Editing a minibinder against flagellar FliJ

The target was the flagellar protein FliJ from Oscillospiraceae.

Target sequence: MKKFRFSLDKVLEYKRQVLGLMKSELSRLQLKLRETEKKIEDTNREFEANSKNLTAKMRNGMPSHIIAVYKDYLGRLNRRVISLAEEKKKIANAMAAKRKEIVKMNSDISGLERLRDKQLGEYHAEEIKEQELFIEEFVSHTANSRAV

Starting binder sequence: GGATRRDRRRFRRELRRLQRELARVIEDHRGGRATLERVARLMDKVSAAYYDVSALAEPNDDELPALLAGAVPILAQLLQIRAALQ

In silico complex, binder last:
């Protein structure tokens, strides 16, 4: 009886390695998402601080060309937040796509593992059958030898 | 279009000069020598420097807010001194 060997072991090992790479890429995207969220938070905080300063200073009589500078700067901060929100959406979409790839790869790996378990079970059943035939032949041979 | 690296270096140099002028105005204000006219002139210089650079930049320039941010604190301090002189 040959030792059990699963013919797709190398395919299974390969798919496990690819799964590891997919998980690493998802982790990289998660970090990038957190960094983008931090930038959005920081930019919003600066917007609010400068908006409060503008409001307070306008009540004290502010030259119109200085008001224009504050309004321009606030507008640029708002456009930066919009740009960062678009980047965040792209990262979220890439993460969703990668998660779907991971789910499919896990399914493929599980299918191969089930196939291997089935073949191992068939191998064990054949091993038992061979053992039973050996015992029957041994008993028969031993009985004939004693009938001297 | 867009602001060149040389334009940005020129603006940063201008900001350092304007910050030194602000430091002198702050010192003179503490000594009671600052005037509304001097504060207004410096505000005009900072405003002009701001718009000179902002006119060269593309609307979505990612570095522009950080570059322009240096001018805003200078104006804020000048407005505080102006309020105290009125």
């Amino acid at each position: 009886m040959k030792k059990f060997r699963f013919s797709l072991d190398k395919v299974l090992e390969y798919k496990r390695q690819v799964l590891g790479l997919m998980k690493s890429e998802l982790s990289r995207l998660q970090l990038k998402l957190r960094e983008t969220e931090k930038k959005i938070e920081d930019t919003n905080r600066e917007f609010e601080a400068n908006s409060k300063n503008l409001t307070a200073k306008m009540r004290n009589g502010m030259p119109s060309h200085i008001i224009a500078v504050y309004k321009d700067y606030l507008g640029r901060l708002n456009r930066r937040v919009i740009s960062l929100a678009e980047e965040k959406k792209k990262i979220a979409n890439a993460m969703a796509a990668k998660r779907k790839e991971i789910v499919k790869m896990n399914s493929d790996i599980s299918g191969l593992e089930r196939l291997r378990d089935k073949q191992l079970g068939e191998y064990h059943a054949e091993e038992i059958k061979e053992q039973e035939l050996f015992i029957e032949e041994f008993v028969s041979h031993t009985a004939n030898s004693r009938a001297v | 279009g867009g602001a060149t690296r040389r334009d940005r270096r020129r603006f940063r140099r201008e900001l350092r000069r304007l910050q030194r002028e602000l430091a002198r105005v702050i010192e003179d204000h503490r000594g009671g020598r600052a005037t509304l006219e001097r504060v207004a002139r410096l505000m005009d210089k900072v405003s002009a420097a701001y718009y000179d650079v902002s006119a060269l930049a593309e609307p979505n320039d990612d570095e522009l807010p950080a570059l322009l941010a240096g001018a805003v604190p200078i104006l804020a301090q000048l407005l505080q001194i102006r309020a105290a002189l009125q």

All structures and binding changes described here were predicted by computation, not observed in experiments.

1. The first variant carried V72P, in the binder's third helix. The starting design, which served as the initial reference, could not be placed reliably on FliJ, so Val72 had no assignable partners. The edit made for a worse predicted binder, still without a defined position. Proline lacks the amide hydrogen a helix needs, and probably disturbed this one.

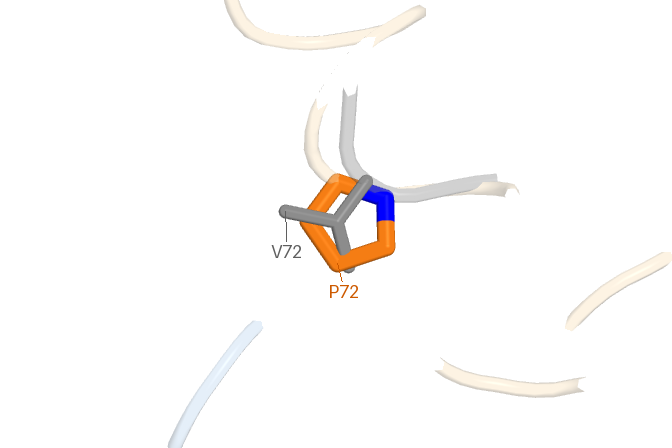
V72P with the old binder overlaid on the new pose, old side chain gray and new orange, and no target residue (otherwise blue) near enough to draw. Only one of the repeated predictions is pictured each time, with dashes for its possible hydrogen bonds; some don't hold up in repeat predictions, and the text doesn't count them.

2. N60T changed a binder loop residue whose partners were likewise unknown. Against the reference, the advantage in predicted binding went to the variant, which became the new reference. The binder now took up a definite position, with Thr60 grazing target Arg80 and Ser83. Such light contact hardly explained the gain; the β-branched threonine may have steadied the loop.

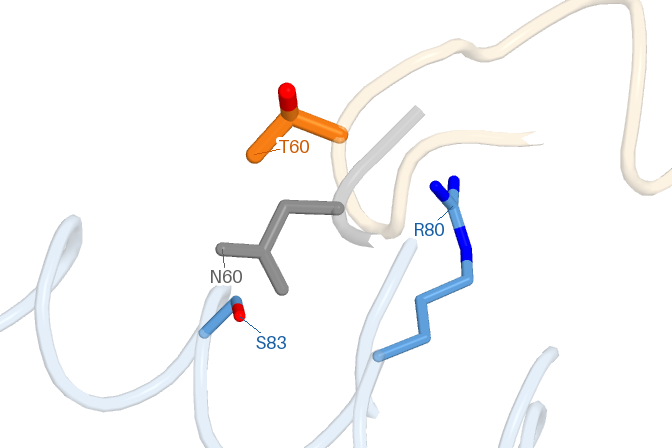
N60T beside target Arg80 and Ser83, with the old binder overlaid on the new pose.

3. S54D and P59I came together. Binder Ser54, in helix 2, had a backbone hydrogen bond to target Arg76, and Pro59, in the loop, had one to target Arg80. Predicted affinity decreased sharply relative to the reference, and the complex lost its defined arrangement. Aspartate may have been repelled by nearby target Asp72, or isoleucine may have reshaped the loop, but the two effects could not be separated.

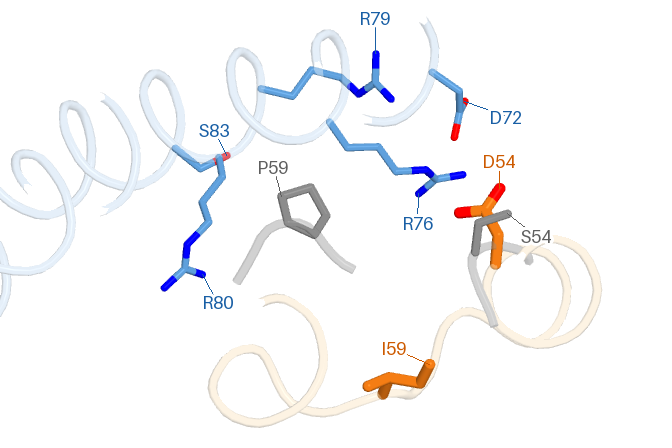
S54D and P59I overlaid on the earlier pose, with target Asp72, Arg76, Arg79, Arg80 and Ser83.

4. Y50F was paired with D62L. Binder Tyr50, in helix 2, lay against target Val69, Asp72 and Tyr73, hydrogen bonding to Asp72 and the backbone of Tyr73. Binder Asp62, in helix 3, formed salt bridges with target Lys39 and Arg80. The pair made for a far worse predicted binder, with no reliable placement. Both edits removed polar groups that had partners on FliJ, and either loss could have mattered.

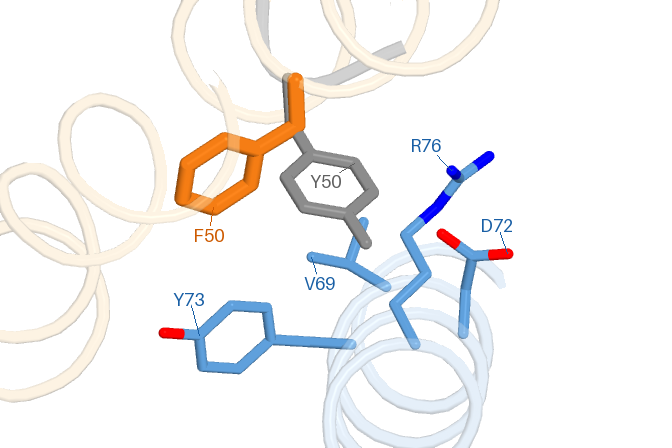
Y50F overlaid on the earlier pose, with target Val69, Asp72, Tyr73 and Arg76.

5. P59Q and Q80D replaced the loop proline whose backbone bonded to target Arg80 and a helix 3 glutamine that just reached target Lys57. Predicted binding favored the variant over the reference, and both edits were kept. Binder Asp80 formed a salt bridge with Lys57, while Gln59 found no lasting partner. Elsewhere, binder Tyr51 met target Ala68, binder Ser54 and Leu68 gained contacts with target Arg76, and binder Asp62 lost its bridge to target Lys39. The new charge pair was a plausible cause, though not an isolated one.

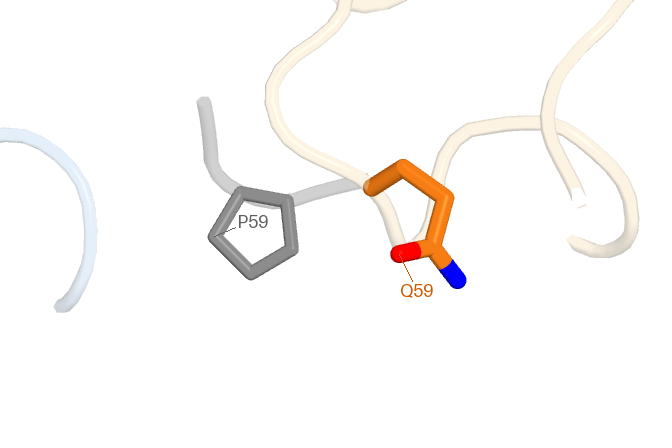
P59Q with the old binder overlaid on the new pose and no target residue near enough to draw.

6. Y50M and A69L altered two binder residues that touched target Tyr73: Ala69 in helix 3, and Tyr50, which also engaged target Val69 and Asp72. Computed affinity fell far below that of the reference, and no dependable binding mode emerged. Methionine could not reproduce the tyrosine's hydrogen bonding, and leucine may have been too large for the space alanine occupied.

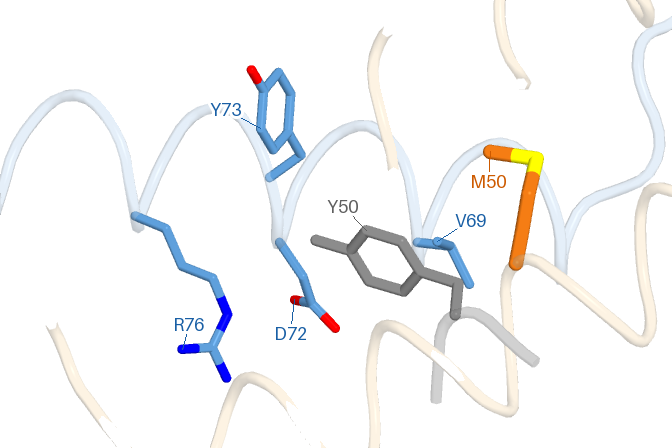
Y50M with target Val69, Asp72, Tyr73 and Arg76.

7. Q59P restored the loop proline, and P65F replaced a proline in helix 3. Neither outgoing residue had held a steady contact with FliJ. Together they made for a far better predicted binder, and this variant became the reference. Binder Phe65 settled against target Arg76, Leu77 and Arg80, and Pro59 recovered its backbone bond to that last arginine. Binder Asp62 regained target Lys39 and binder Ser54 pressed against target Arg76, although binder Tyr51 lost its contacts with target Ala68 and a hydrogen bond to Val69. The ring probably suited the nonpolar surface formed by the leucine and the arginine stems, but the restored proline may have shared the credit.

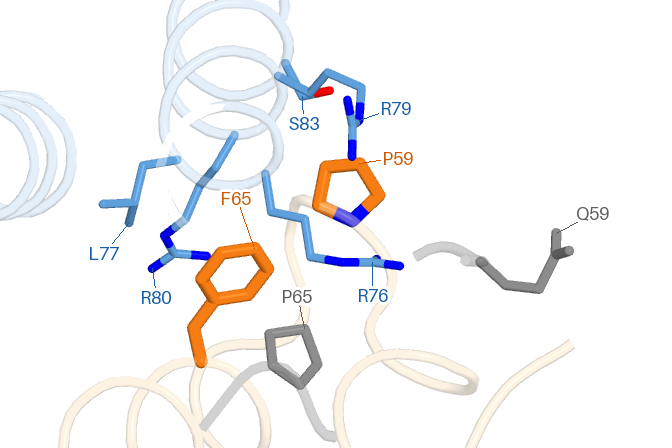
P65F and Q59P with target Arg76, Leu77, Arg79, Arg80 and Ser83.

8. Y50E alone replaced the binder tyrosine that spanned target Val69, Asp72 and Tyr73. In predicted binding, the advantage went to the reference by a wide margin. Glu50 still touched Val69 but put a negative charge beside Asp72. Binder Met43 and Leu75 also came away from target Ile66, and binder Tyr51 from Val69. Repulsion between the carboxylates likely loosened the neighboring hydrophobic patch.

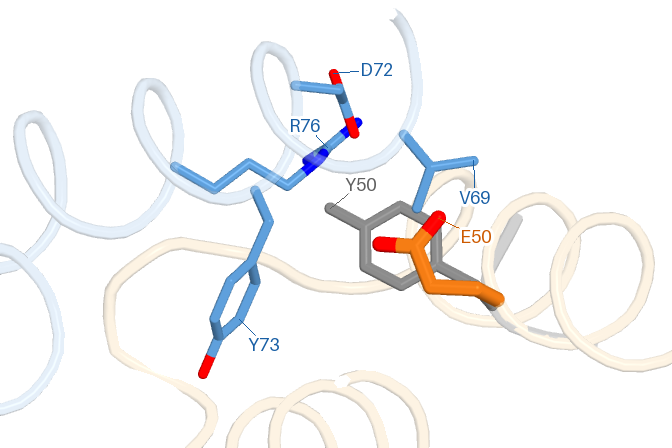
Y50E with target Val69, Asp72, Tyr73 and Arg76.

9. D61Q and D62G removed adjacent binder carboxylates. Asp61, in the loop, only brushed target Arg80, whereas Asp62 bridged target Lys39 and Arg80. Modelled affinity decreased relative to the reference. Gln61 stayed marginal, Gly62 had no stable partner, and the backbone bond to Arg80 passed from binder Pro59 to Thr60. Losing the salt bridges seemed the likeliest cost, perhaps compounded by glycine's flexibility in a helix.

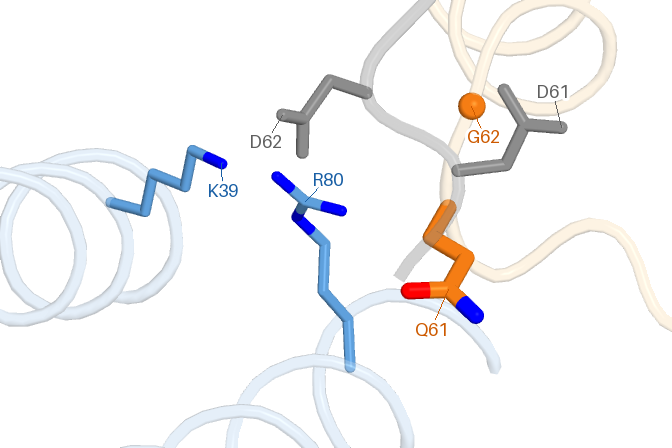
D62G and D61Q with target Lys39 and Arg80.

10. L68I and V72D both fell in helix 3, where binder Leu68 rested on target Tyr73 and binder Val72 on target Tyr70 and Tyr73. They made for a much poorer predicted binder that could no longer be positioned with confidence. Burying a carboxylate against two aromatic rings was probably costly, although isoleucine's different branching could also have spoiled the fit.

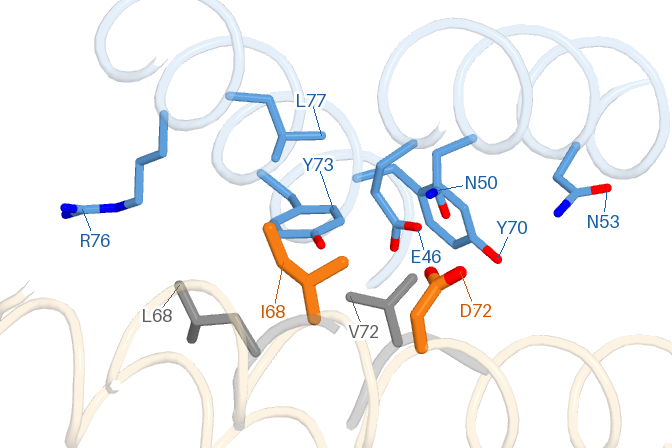
V72D and L68I overlaid on the earlier pose, with target residues including Tyr70, Tyr73, Arg76 and Leu77.

11. D61E was combined with L79F. Binder Asp61 skimmed target Arg80, and binder Leu79, in helix 3, nestled among target Lys57, Met62 and Ile66. Computed binding strongly favored the reference. Glu61 did gain a salt bridge to target Arg76, and Phe79 touched target Lys57, Asn60 and Met62, but no longer Ile66. Despite some added packing along helix 3, binder Tyr50 lost hold of target Tyr73, and binder Ser54 lost its backbone bond to Arg76. The larger side chains may have shifted the binder at the expense of helix 2.

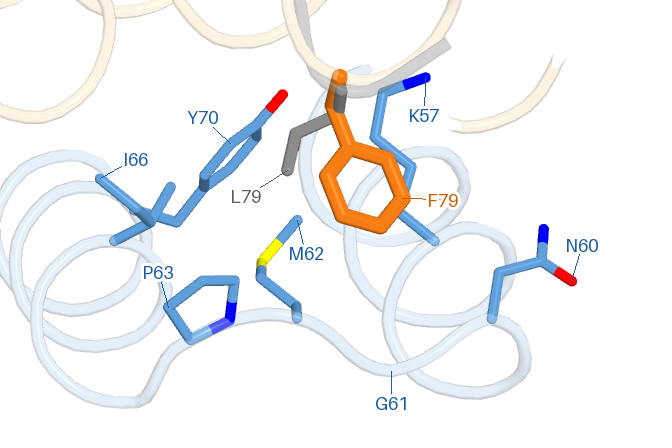
L79F with target residues including Lys57, Asn60, Met62 and Ile66.

12. Y50F returned, this time with R82S. Binder Tyr50 hydrogen bonded to target Asp72 and Tyr73, while binder Arg82, late in helix 3, bonded to the backbone of target Gly61 and leaned on Pro63. Predicted affinity dropped steeply from the reference, and the binding geometry became uncertain. Phenylalanine lacked the hydroxyl, and serine was presumably too short to reach the target loop; their shares of the loss were unknown.

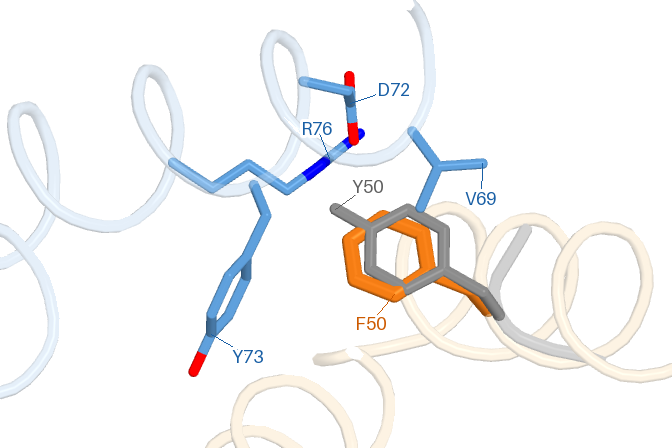
Y50F overlaid on the earlier pose, near target Val69, Asp72, Tyr73 and Arg76.

13. S47T accompanied R82M. Binder Ser47, in helix 2, made glancing contact with target His65, Ile66 and Val69, and binder Arg82 held the target loop at Gly61 and Pro63. The edits made for a far worse binder in the prediction, again without a settled position. Methionine kept much of arginine's length but could not donate its hydrogen bond. That hinted at a role for the bond, although threonine might also have crowded its site.

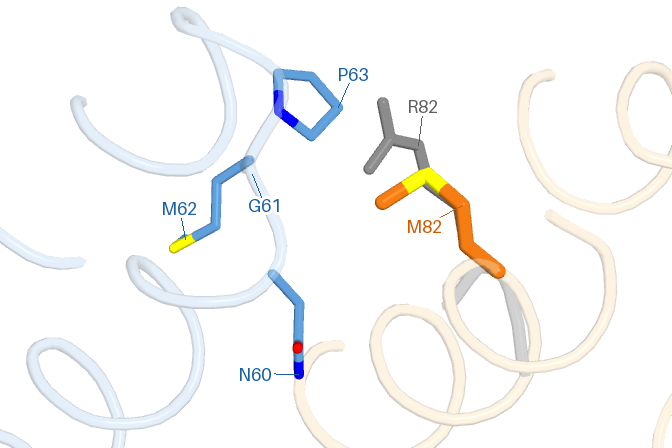
R82M overlaid on the earlier pose, with target Asn60, Gly61, Met62 and Pro63.

14. Y50I and Q86R changed the tyrosine lying across target Val69, Asp72 and Tyr73 and the binder's last residue, which just reached target Asn60. Predicted binding was roughly a tie, and the reference stayed. Ile50 touched only Val69, while Arg86 hydrogen bonded to the backbone of Asn60. The tyrosine was therefore not indispensable. Either isoleucine's packing sufficed, or the new terminal bond offset a loss at position 50.

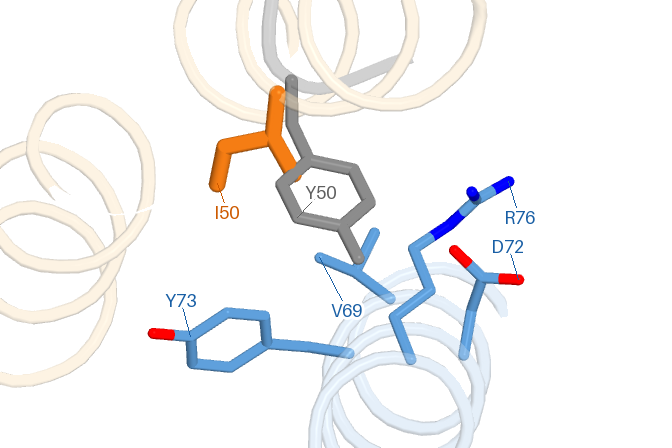
Y50I with target Val69, Asp72, Tyr73 and Arg76.

15. S47Q lengthened the binder serine at the fringe of target His65, Ile66 and Val69. Predicted affinity was maintained at about the reference level, and the edit was not kept. Gln47 made fuller contact with His65 and Val69. The site evidently had room for a longer side chain, but the added packing may only have repaid the cost of ordering it.

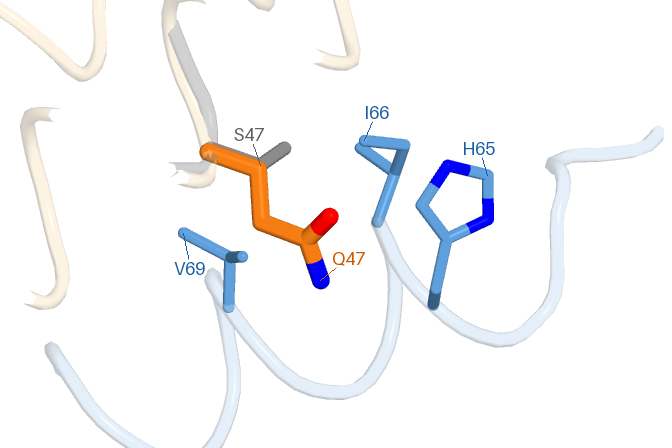
S47Q with target His65, Ile66 and Val69.

16. A57Q replaced a binder loop alanine in faint contact with target Arg76. It made for a worse predicted binder. Gln57 engaged Arg76 no more closely, and although binder Phe65 and Ala69 gained contact with target Tyr73, binder Ser54 lost its packing against Arg76 and Pro59 its bond to target Arg80. The larger residue may have displaced the loop from these arginines.

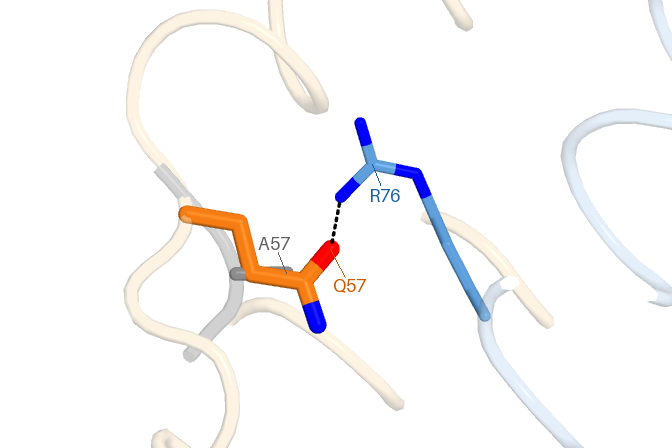
A57Q with target Arg76.

17. Y50K and S54W lay a turn apart in helix 2, where Tyr50 covered target Val69, Asp72 and Tyr73 and Ser54 sat against target Arg76. Computed affinity decreased greatly from the reference, leaving no trustworthy arrangement of the complex. Lysine might in principle have paired with Asp72, but it gave up the ring, and tryptophan probably overfilled the serine's site. Neither edit was tested alone.

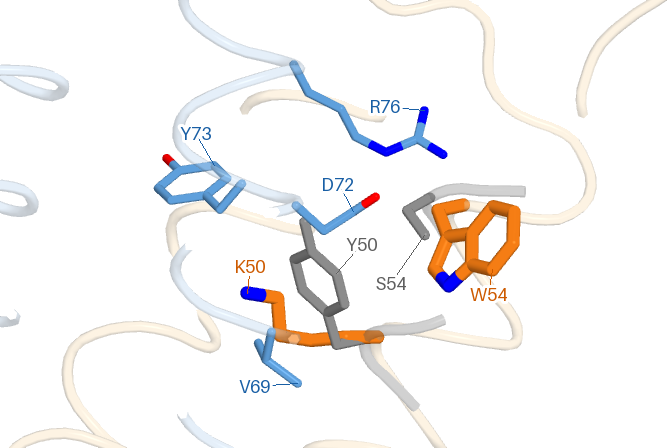
Y50K and S54W overlaid on the earlier pose, with target Val69, Asp72, Tyr73 and Arg76.

18. A57L and D80A changed the binder alanine that grazed target Arg76 and the aspartate paired with target Lys57. The advantage in predicted binding went to the reference. Leu57 remained peripheral and Ala80 had no persistent partner; binder Thr60 gained packing with target Ser83, while binder Leu75 left target Ile66. The missing salt bridge was a likely cause, but bulk at position 57 had already proved unfavorable with glutamine.

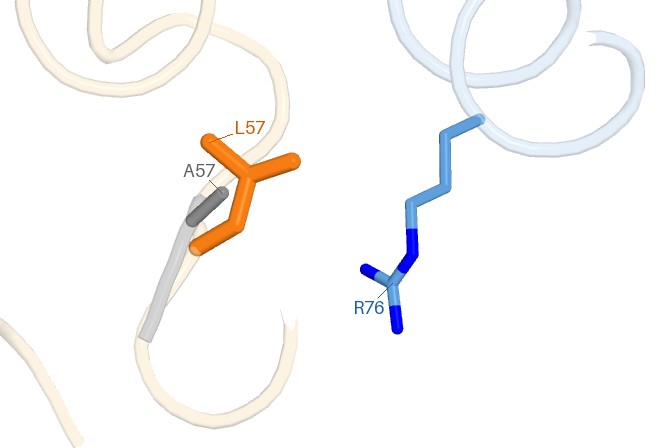
A57L with target Arg76.

The best design was variant 7, which differed from the start by N60T, P65F and Q80D. It was predicted to bind far better than the starting design, through a confidently modelled interface.

Final binder sequence: GGATRRDRRRFRRELRRLQRELARVIEDHRGGRATLERVARLMDKVSAAYYDVSALAEPTDDELFALLAGAVPILAQLLDIRAALQ

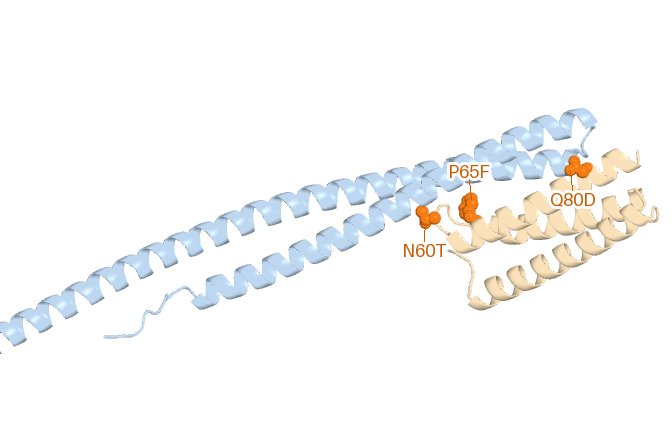
The whole final complex, with the target pale blue, the binder pale orange and side chains that differ from the start as orange spheres.

The predictions favored a binder that laid a hydrophobic stripe of helix 3 along FliJ. This meant an aromatic Phe65 against target Arg76, Leu77 and Arg80, aliphatic Leu68 and Val72 at the target's Tyr70 and Tyr73 patch, and Leu75 and Leu79 around target Ile66. From helix 2, Met43 and Tyr51 extended the packing to target Ile66 and Val69, and Asp44 hydrogen bonded to target His65. Tyrosine was the best-supported choice at binder position 50, where it both packed and hydrogen bonded; only isoleucine, accompanied by Q86R, matched it.

Around that core, the predictions favored complementary polar groups: binder Asp62 facing target Lys39 and Arg80, binder Asp80 facing target Lys57, and binder Arg82 reaching the backbone of target Gly61. They also favored Pro59 and Thr60 in the binder loop and small residues at 54 and 57. They disfavored a negative charge at binder position 50 and proline at 72, and, on the weaker evidence of paired edits, aspartate at 54 or 72, extra bulk at 69 or 79, and removal of the charged side chains at 62, 80 or 82.